# Reading a minibinder interface on a LytTR-type domain

The starting design was a helical minibinder of 70 residues, set against the strands and loops of an HTH LytTR-type domain-containing protein from Philodulcilactobacillus myokoensis. Every structure and effect on binding here is a prediction, presumably a reasonable guess, and none was measured.

Target, possibly one domain of the protein: MKEVVNIKVNLFIDGKQSAEHADLYLKQMTDRYHKLIGELQNSDANLWGYHQDQIVPLDLKSVSKFYSSGQNIWVKMNQHDYEVKKRLYQLVKILPENFIQISRSEIVNFDLVDHLELTNTGMIKLIFKNHDFSYVSRRYVPKIKRRLGI

Starting binder: DDEEDFEELAALSFNPDASDAEIVAVIERLMGSFSAQAILRRFRRRLGPEQFERARRRIERALDADFDAQ

Backbone model:
Amino acid sequence: MKEVVNIKVNLFIDGKQSAEHADLYLKQMTDRYHKLIGELQNSDANLWGYHQDQIVPLDLKSVSKFYSSGQNIWVKMNQHDYEVKKRLYQLVKILPENFIQISRSEIVNFDLVDHLELTNTGMIKLIFKNHDFSYVSRRYVPKIKRRLGI
Amino acid sequence: DDEEDFEELAALSFNPDASDAEIVAVIERLMGSFSAQAILRRFRRRLGPEQFERARRRIERALDADFDAQ
Repeated sequence: MKEVVNIKVNLFIDGKQSAEHADLYLKQMTDRYHKLIGELQNSDANLWGYHQDQIVPLDLKSVSKFYSSGQNIWVKMNQHDYEVKKRLYQLVKILPENFIQISRSEIVNFDLVDHLELTNTGMIKLIFKNHDFSYVSRRYVPKIKRRLGI
Repeated sequence: DDEEDFEELAALSFNPDASDAEIVAVIERLMGSFSAQAILRRFRRRLGPEQFERARRRIERALDADFDAQ
């Protein structure tokens, strides 16, 4: 909120605009301005999903998980699976904090998890809001418990 | 290798003497390369619907089982 005071905003609304745009004139780039620009662009760090001949931009709010299946990495977004060209270890470095790795083969968006089922097996079952599921491997359970305070 | 692990999982899931721990161990080896859902999808393609449902129920029982005796 304070840093909004440091930018003068002139708002012009015209339904005849060919596209939405913003011109920013800044004395210097800051981390706050970088985050603001990302929000204005609704950008997800240039992540793309591939399916046959289609290349679609990933909307991380709609992504439930990234996962491996053999040597290929996939993303589930809006109940569809797309291939991703990045490896899971690369994704961990760039994804927001709500994306947590739960096994060697899977990163989950905990914002879309509805609840957890704690079992006596040492694994944790994750139930998504759309009723899909994932399992936290036993090796990752201590990390997940610490991150979630449970 | 992954195909050997899928073959082992199939054999264990239809073996009435197989322990829950044996099934979980194979699943966790596969989880090094496949998400849990990816394991189930590949298993379904391998077995077909009827056999898959029998194996799935056995696998889910093993995953949810009490490991106090582990």

The binder's stretch from Met31 to Ser35, where helix 2 ran into a loop, made backbone hydrogen bonds with target Ser68, Gly70 and Ser105. Binder Glu28 formed a salt bridge with target Arg138. Helix 3 lay against target Tyr67, Phe133 and Tyr135, while helix 4 reached target Thr121 and Met123. Each round made one change to the best design so far.

## Helix 2 and the following loop

Round 1 tried p.Ser33Gly at the end of helix 2, where the serine's backbone hydrogen-bonded to target Ser68 and Gly70. Predicted affinity fell sharply, and the variant could not be placed reliably. Glycine can make the same backbone bonds, so its flexibility may have been the cost.

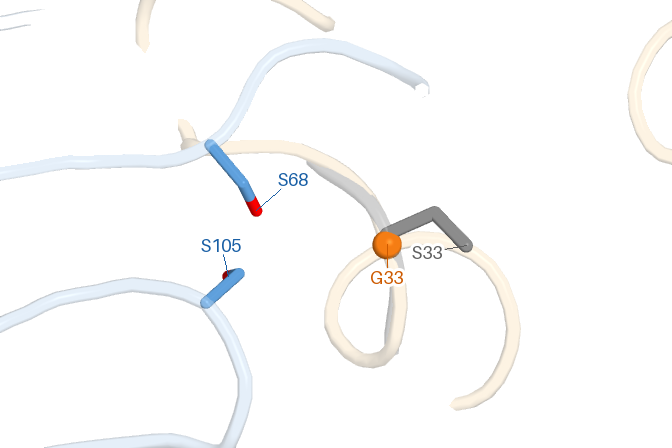
The p.Ser33Gly variant is overlaid on the earlier pose, with the old side chain gray, the new residue orange, and target Ser68 and Ser105 blue. Dashes in these pictures mark polar contacts in a single prediction; the discussion ignores those that don't recur across predictions.

In round 2, p.Phe34Pro replaced a loop residue that rested against target Ser69 and Gly70 and bonded through its backbone to target Ser105. The predicted loss was large, with no convincing bound arrangement. Proline has no aromatic ring or backbone NH and restricts loop shape, any of which could have mattered.

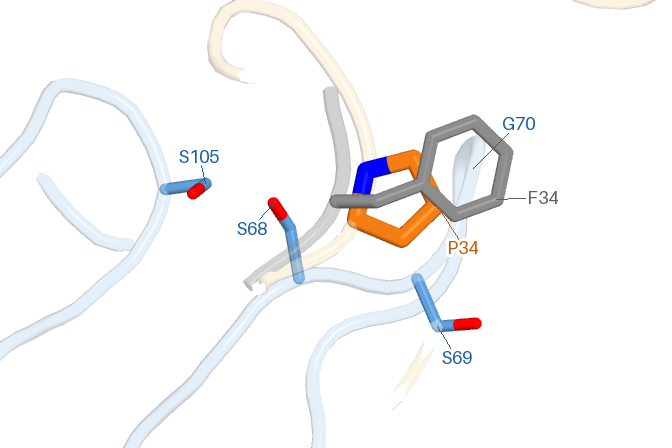
The p.Phe34Pro variant is overlaid on the earlier pose beside target Ser68, Ser69, Gly70 and Ser105.

Round 3 returned to the serine bonded to target Ser68 and Gly70 with p.Ser33Val. This was expected to hurt greatly, and the binder's position became uncertain. Valine branches close to the backbone and perhaps fitted this helix end poorly.

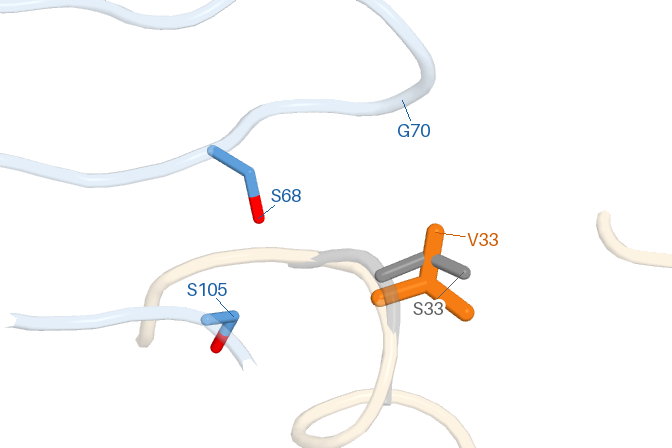
The p.Ser33Val variant is overlaid on the earlier pose near target Ser68, Gly70 and Ser105.

Round 4 introduced p.Gly32Asn where glycine only grazed target Arg104 and Ser105. Predicted affinity dropped steeply, leaving no dependable contacts to inspect. Adding a side chain may have disturbed the turn out of helix 2.

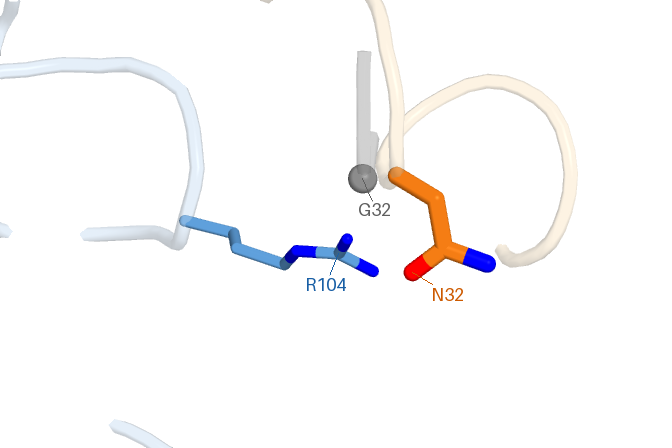
The p.Gly32Asn change is shown with target Arg104.

In round 5, p.Met31Tyr altered a residue nestled against target Met123, Tyr135 and Ser137, its backbone bonded to target Ser105. A large predicted loss followed, without a trustworthy pose. A rigid ring probably could not fit the space as flexible methionine had.

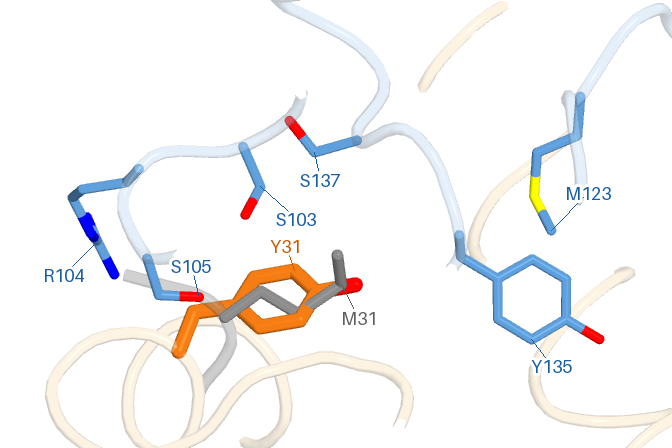
The p.Met31Tyr change appears among target Ser103, Arg104, Ser105, Met123, Tyr135 and Ser137.

## From the loop after helix 4 to the central contacts

Round 6 made p.Ala65Gly in the loop after helix 4, where alanine lightly brushed target Asn120 and Thr121. Predicted affinity rose, and the change was carried forward. The glycine's backbone hydrogen-bonded to target Asn120, plausibly because it could adopt a shape less accessible to alanine.

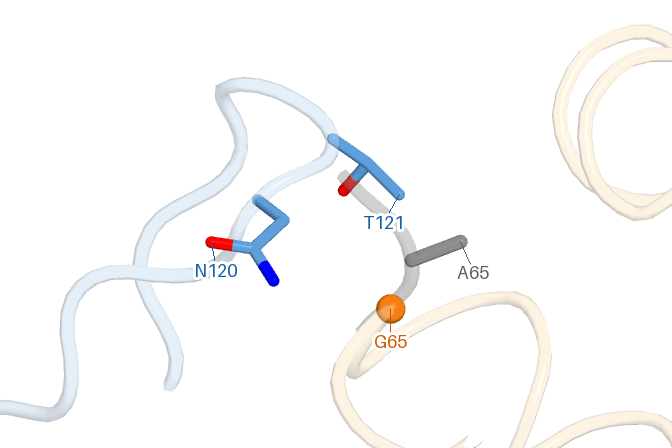
The p.Ala65Gly change is shown beside target Asn120 and Thr121.

Round 7 tested p.Gln37Asn in helix 3, where glutamine hydrogen-bonded to target Asp132 and leaned on target Phe133. Against the best design so far, now carrying Gly65, the predicted loss was large. No reliable pose emerged. Asparagine keeps the amide but is one carbon shorter, suggesting that reach mattered.

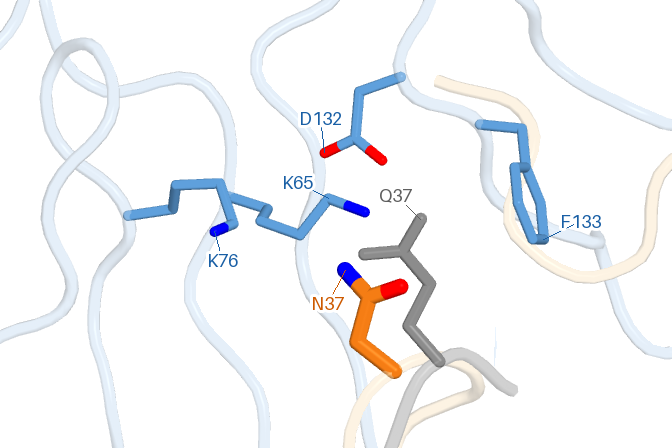
The p.Gln37Asn variant is overlaid on the earlier pose with target Lys65, Lys76, Asp132 and Phe133.

Round 8 repeated p.Ser33Gly on the Gly65 binder, whose serine still bonded to target Ser68 and Gly70. Again predicted affinity fell steeply and placement was uncertain. The added bond after helix 4 evidently did not compensate.

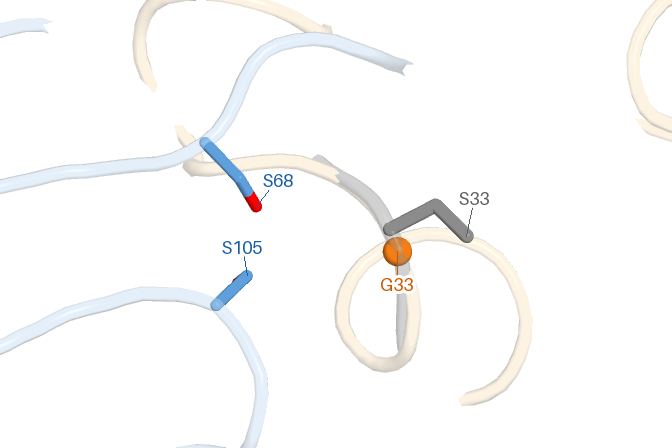
The p.Ser33Gly variant is overlaid on the earlier pose near target Ser68 and Ser105.

In round 9, p.Ala38Arg replaced a small helix 3 residue that sat against target Ser69. It was expected to hurt badly, and no well-defined complex resulted. The long, charged side chain may have lacked room so close to the target strand.

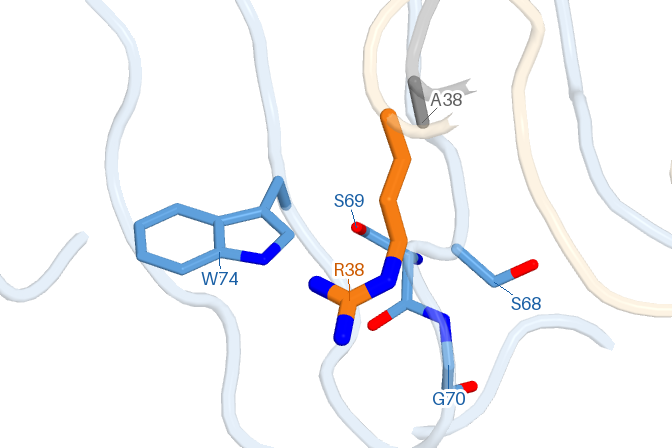
The p.Ala38Arg variant is overlaid on the earlier pose beside target Ser68, Ser69, Gly70 and Trp74.

Round 10 brought p.Ala36Phe to the same helix, where alanine by then made only glancing contact with target Glu106 and Tyr135. This gave a predicted gain and was kept alongside Gly65. The new ring packed against target Phe133 and Tyr135, probably covering aromatic surface that a methyl group could not.

Other contacts shifted too. Binder Glu60 met target Phe133, and binder Asp64 gained a backbone bond with target Asn120. Binder Gln37 lost its bond to target Asp132 and its packing against target Phe133.

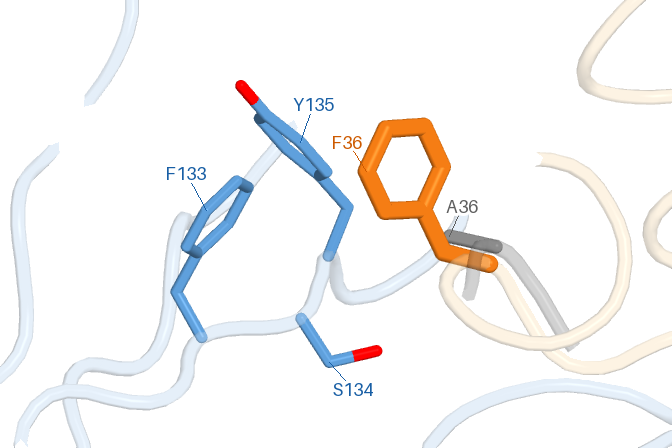
The p.Ala36Phe change is shown with target Phe133, Ser134 and Tyr135.

Round 11 applied p.Ser33Gly to the binder carrying Phe36 and Gly65, again at the backbone links to target Ser68 and Gly70. The predicted loss remained large. This time the glycine could be seen keeping those links, although binder Asp64 lost its backbone bond to target Asn120. The local contacts did not explain the result, but serine may have steadied the turn better than either glycine or valine.

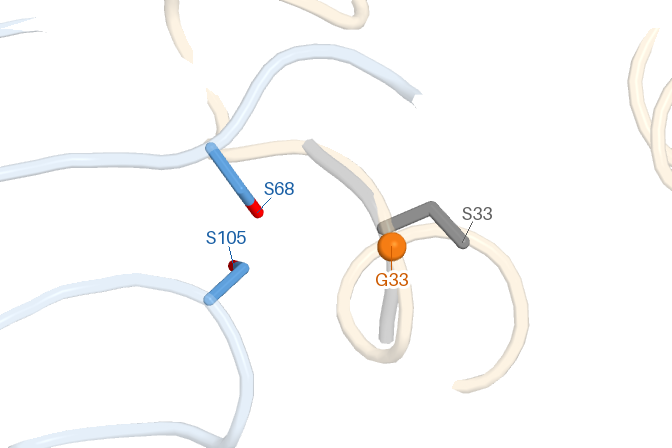
The p.Ser33Gly change appears beside target Ser68 and Ser105.

Round 12 revisited p.Gln37Asn, with glutamine now hydrogen-bonded to the backbone of target Phe133. Predicted affinity fell far below that of the best design so far, and the binding mode was unresolved. Insufficient reach was again a plausible cause.

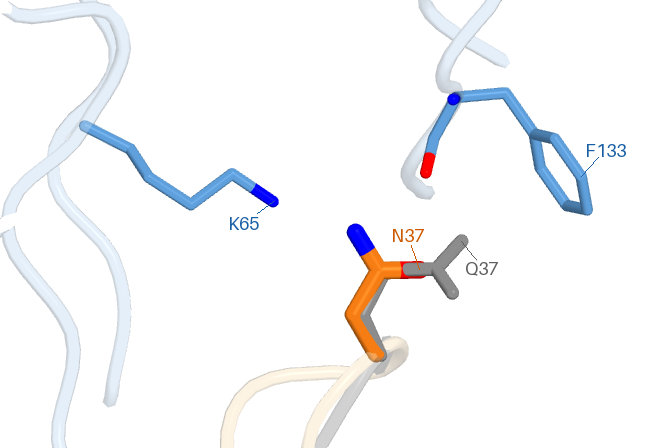
The p.Gln37Asn variant is overlaid on the earlier pose with target Lys65 and Phe133.

## The tail and the target-facing helices

Round 13 reversed a charge in the binder's tail with p.Asp68Arg, at an aspartate with no lasting target contact. The change was expected to hurt. Arginine found no steady partner either, while binder Gln37 lost its bond to the backbone of target Phe133. The contacts left this distant effect unexplained.

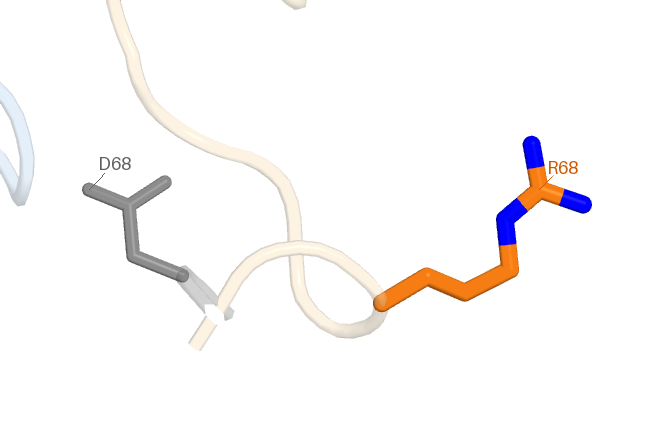
The p.Asp68Arg change is shown with the old binder overlaid on the new pose and no target residue near enough to draw.

In round 14, p.Gly32Tyr replaced the glycine that skimmed target Arg104 and Ser105. Predicted affinity fell. Tyrosine lay against target Arg104 and hydrogen-bonded to target Arg139, but binder Met31 lost its packing with target Tyr135. As with asparagine, a side chain here may have unsettled the end of helix 2, at a cost the new contacts did not repay.

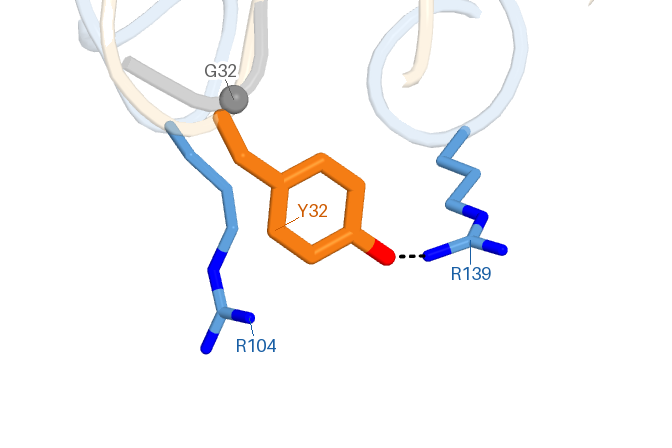
The p.Gly32Tyr change is shown with target Arg104 and Arg139.

Round 15 tried p.Gln37Leu at the glutamine bonded to the backbone of target Phe133. The result was a predicted loss. Leucine merely brushed target Lys76, while binder Arg41 gained a salt bridge with target Asp81 but approached the like charge of that lysine. Together with the asparagine rounds, this suggested that the position needed both length and a polar tip.

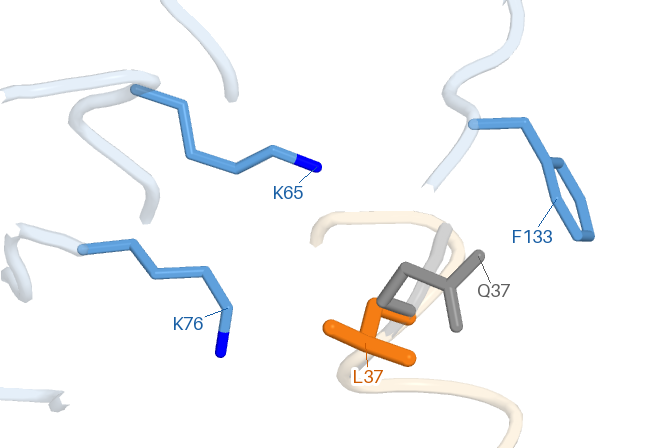
The p.Gln37Leu change appears among target Lys65, Lys76 and Phe133.

Round 16 made p.Asp64Arg in helix 4. The aspartate had a salt bridge with target Lys125, a hydrogen bond to target Tyr135 and a backbone bond with target Asn120. The change was expected to help and was retained. Arginine kept only the backbone bond, but binder Glu60 left target Phe133 to pair with target Lys125, and binder Gln37 regained its bond to target Asp132 and its packing against target Phe133. The benefit probably came from this rearrangement, since arginine added no contact of its own.

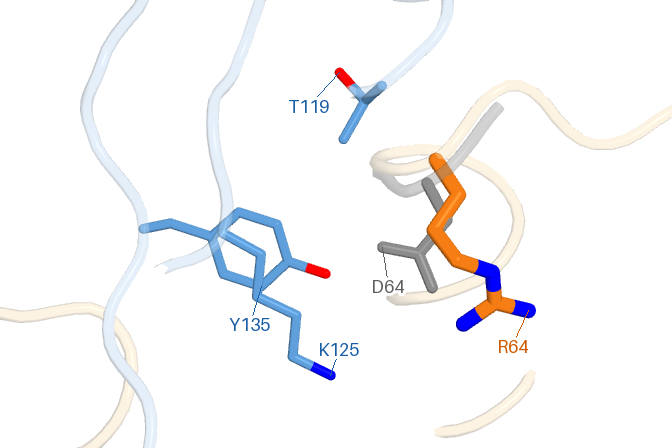
The p.Asp64Arg change is shown with target Thr119, Lys125 and Tyr135.

## The whole interface

The best design overall combined p.Ala36Phe, p.Asp64Arg and p.Ala65Gly. It showed a large predicted gain over the start, with a confidently modelled interface.

Final binder: DDEEDFEELAALSFNPDASDAEIVAVIERLMGSFSFQAILRRFRRRLGPEQFERARRRIERALRGDFDAQ

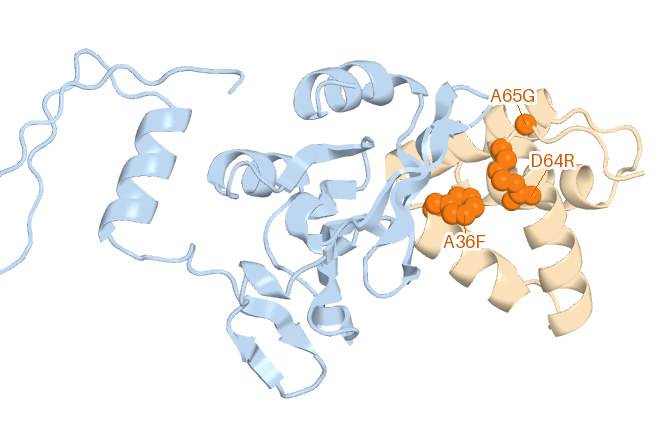
The final complex is shown with the target pale blue, the binder pale orange, and side chains differing from the start as orange spheres.

The predictions favored a binder that preserved the backbone bonds from its Met31 to Ser35 stretch to target Ser68, Gly70 and Ser105. That meant flexible, hydrophobic Met31, followed by Gly32, Ser33 and Phe34, since every replacement tried there brought a predicted loss. Binder Glu28, Ser35, Arg41 and Leu63 also held contacts in the final design, but were never varied.

On helix 3, the predictions favored an aromatic ring at binder position 36 against target Phe133 and Tyr135, glutamine's long polar side chain at 37, and small alanine at 38. Near target Asn120, they preferred binder Arg64 and Gly65, both bonding through the backbone, with acidic binder Glu60 facing target Lys125. They argued against loosening or crowding the turn after helix 2, shortening or removing the amide-bearing side chain at binder position 37, and placing arginine at 38 or 68.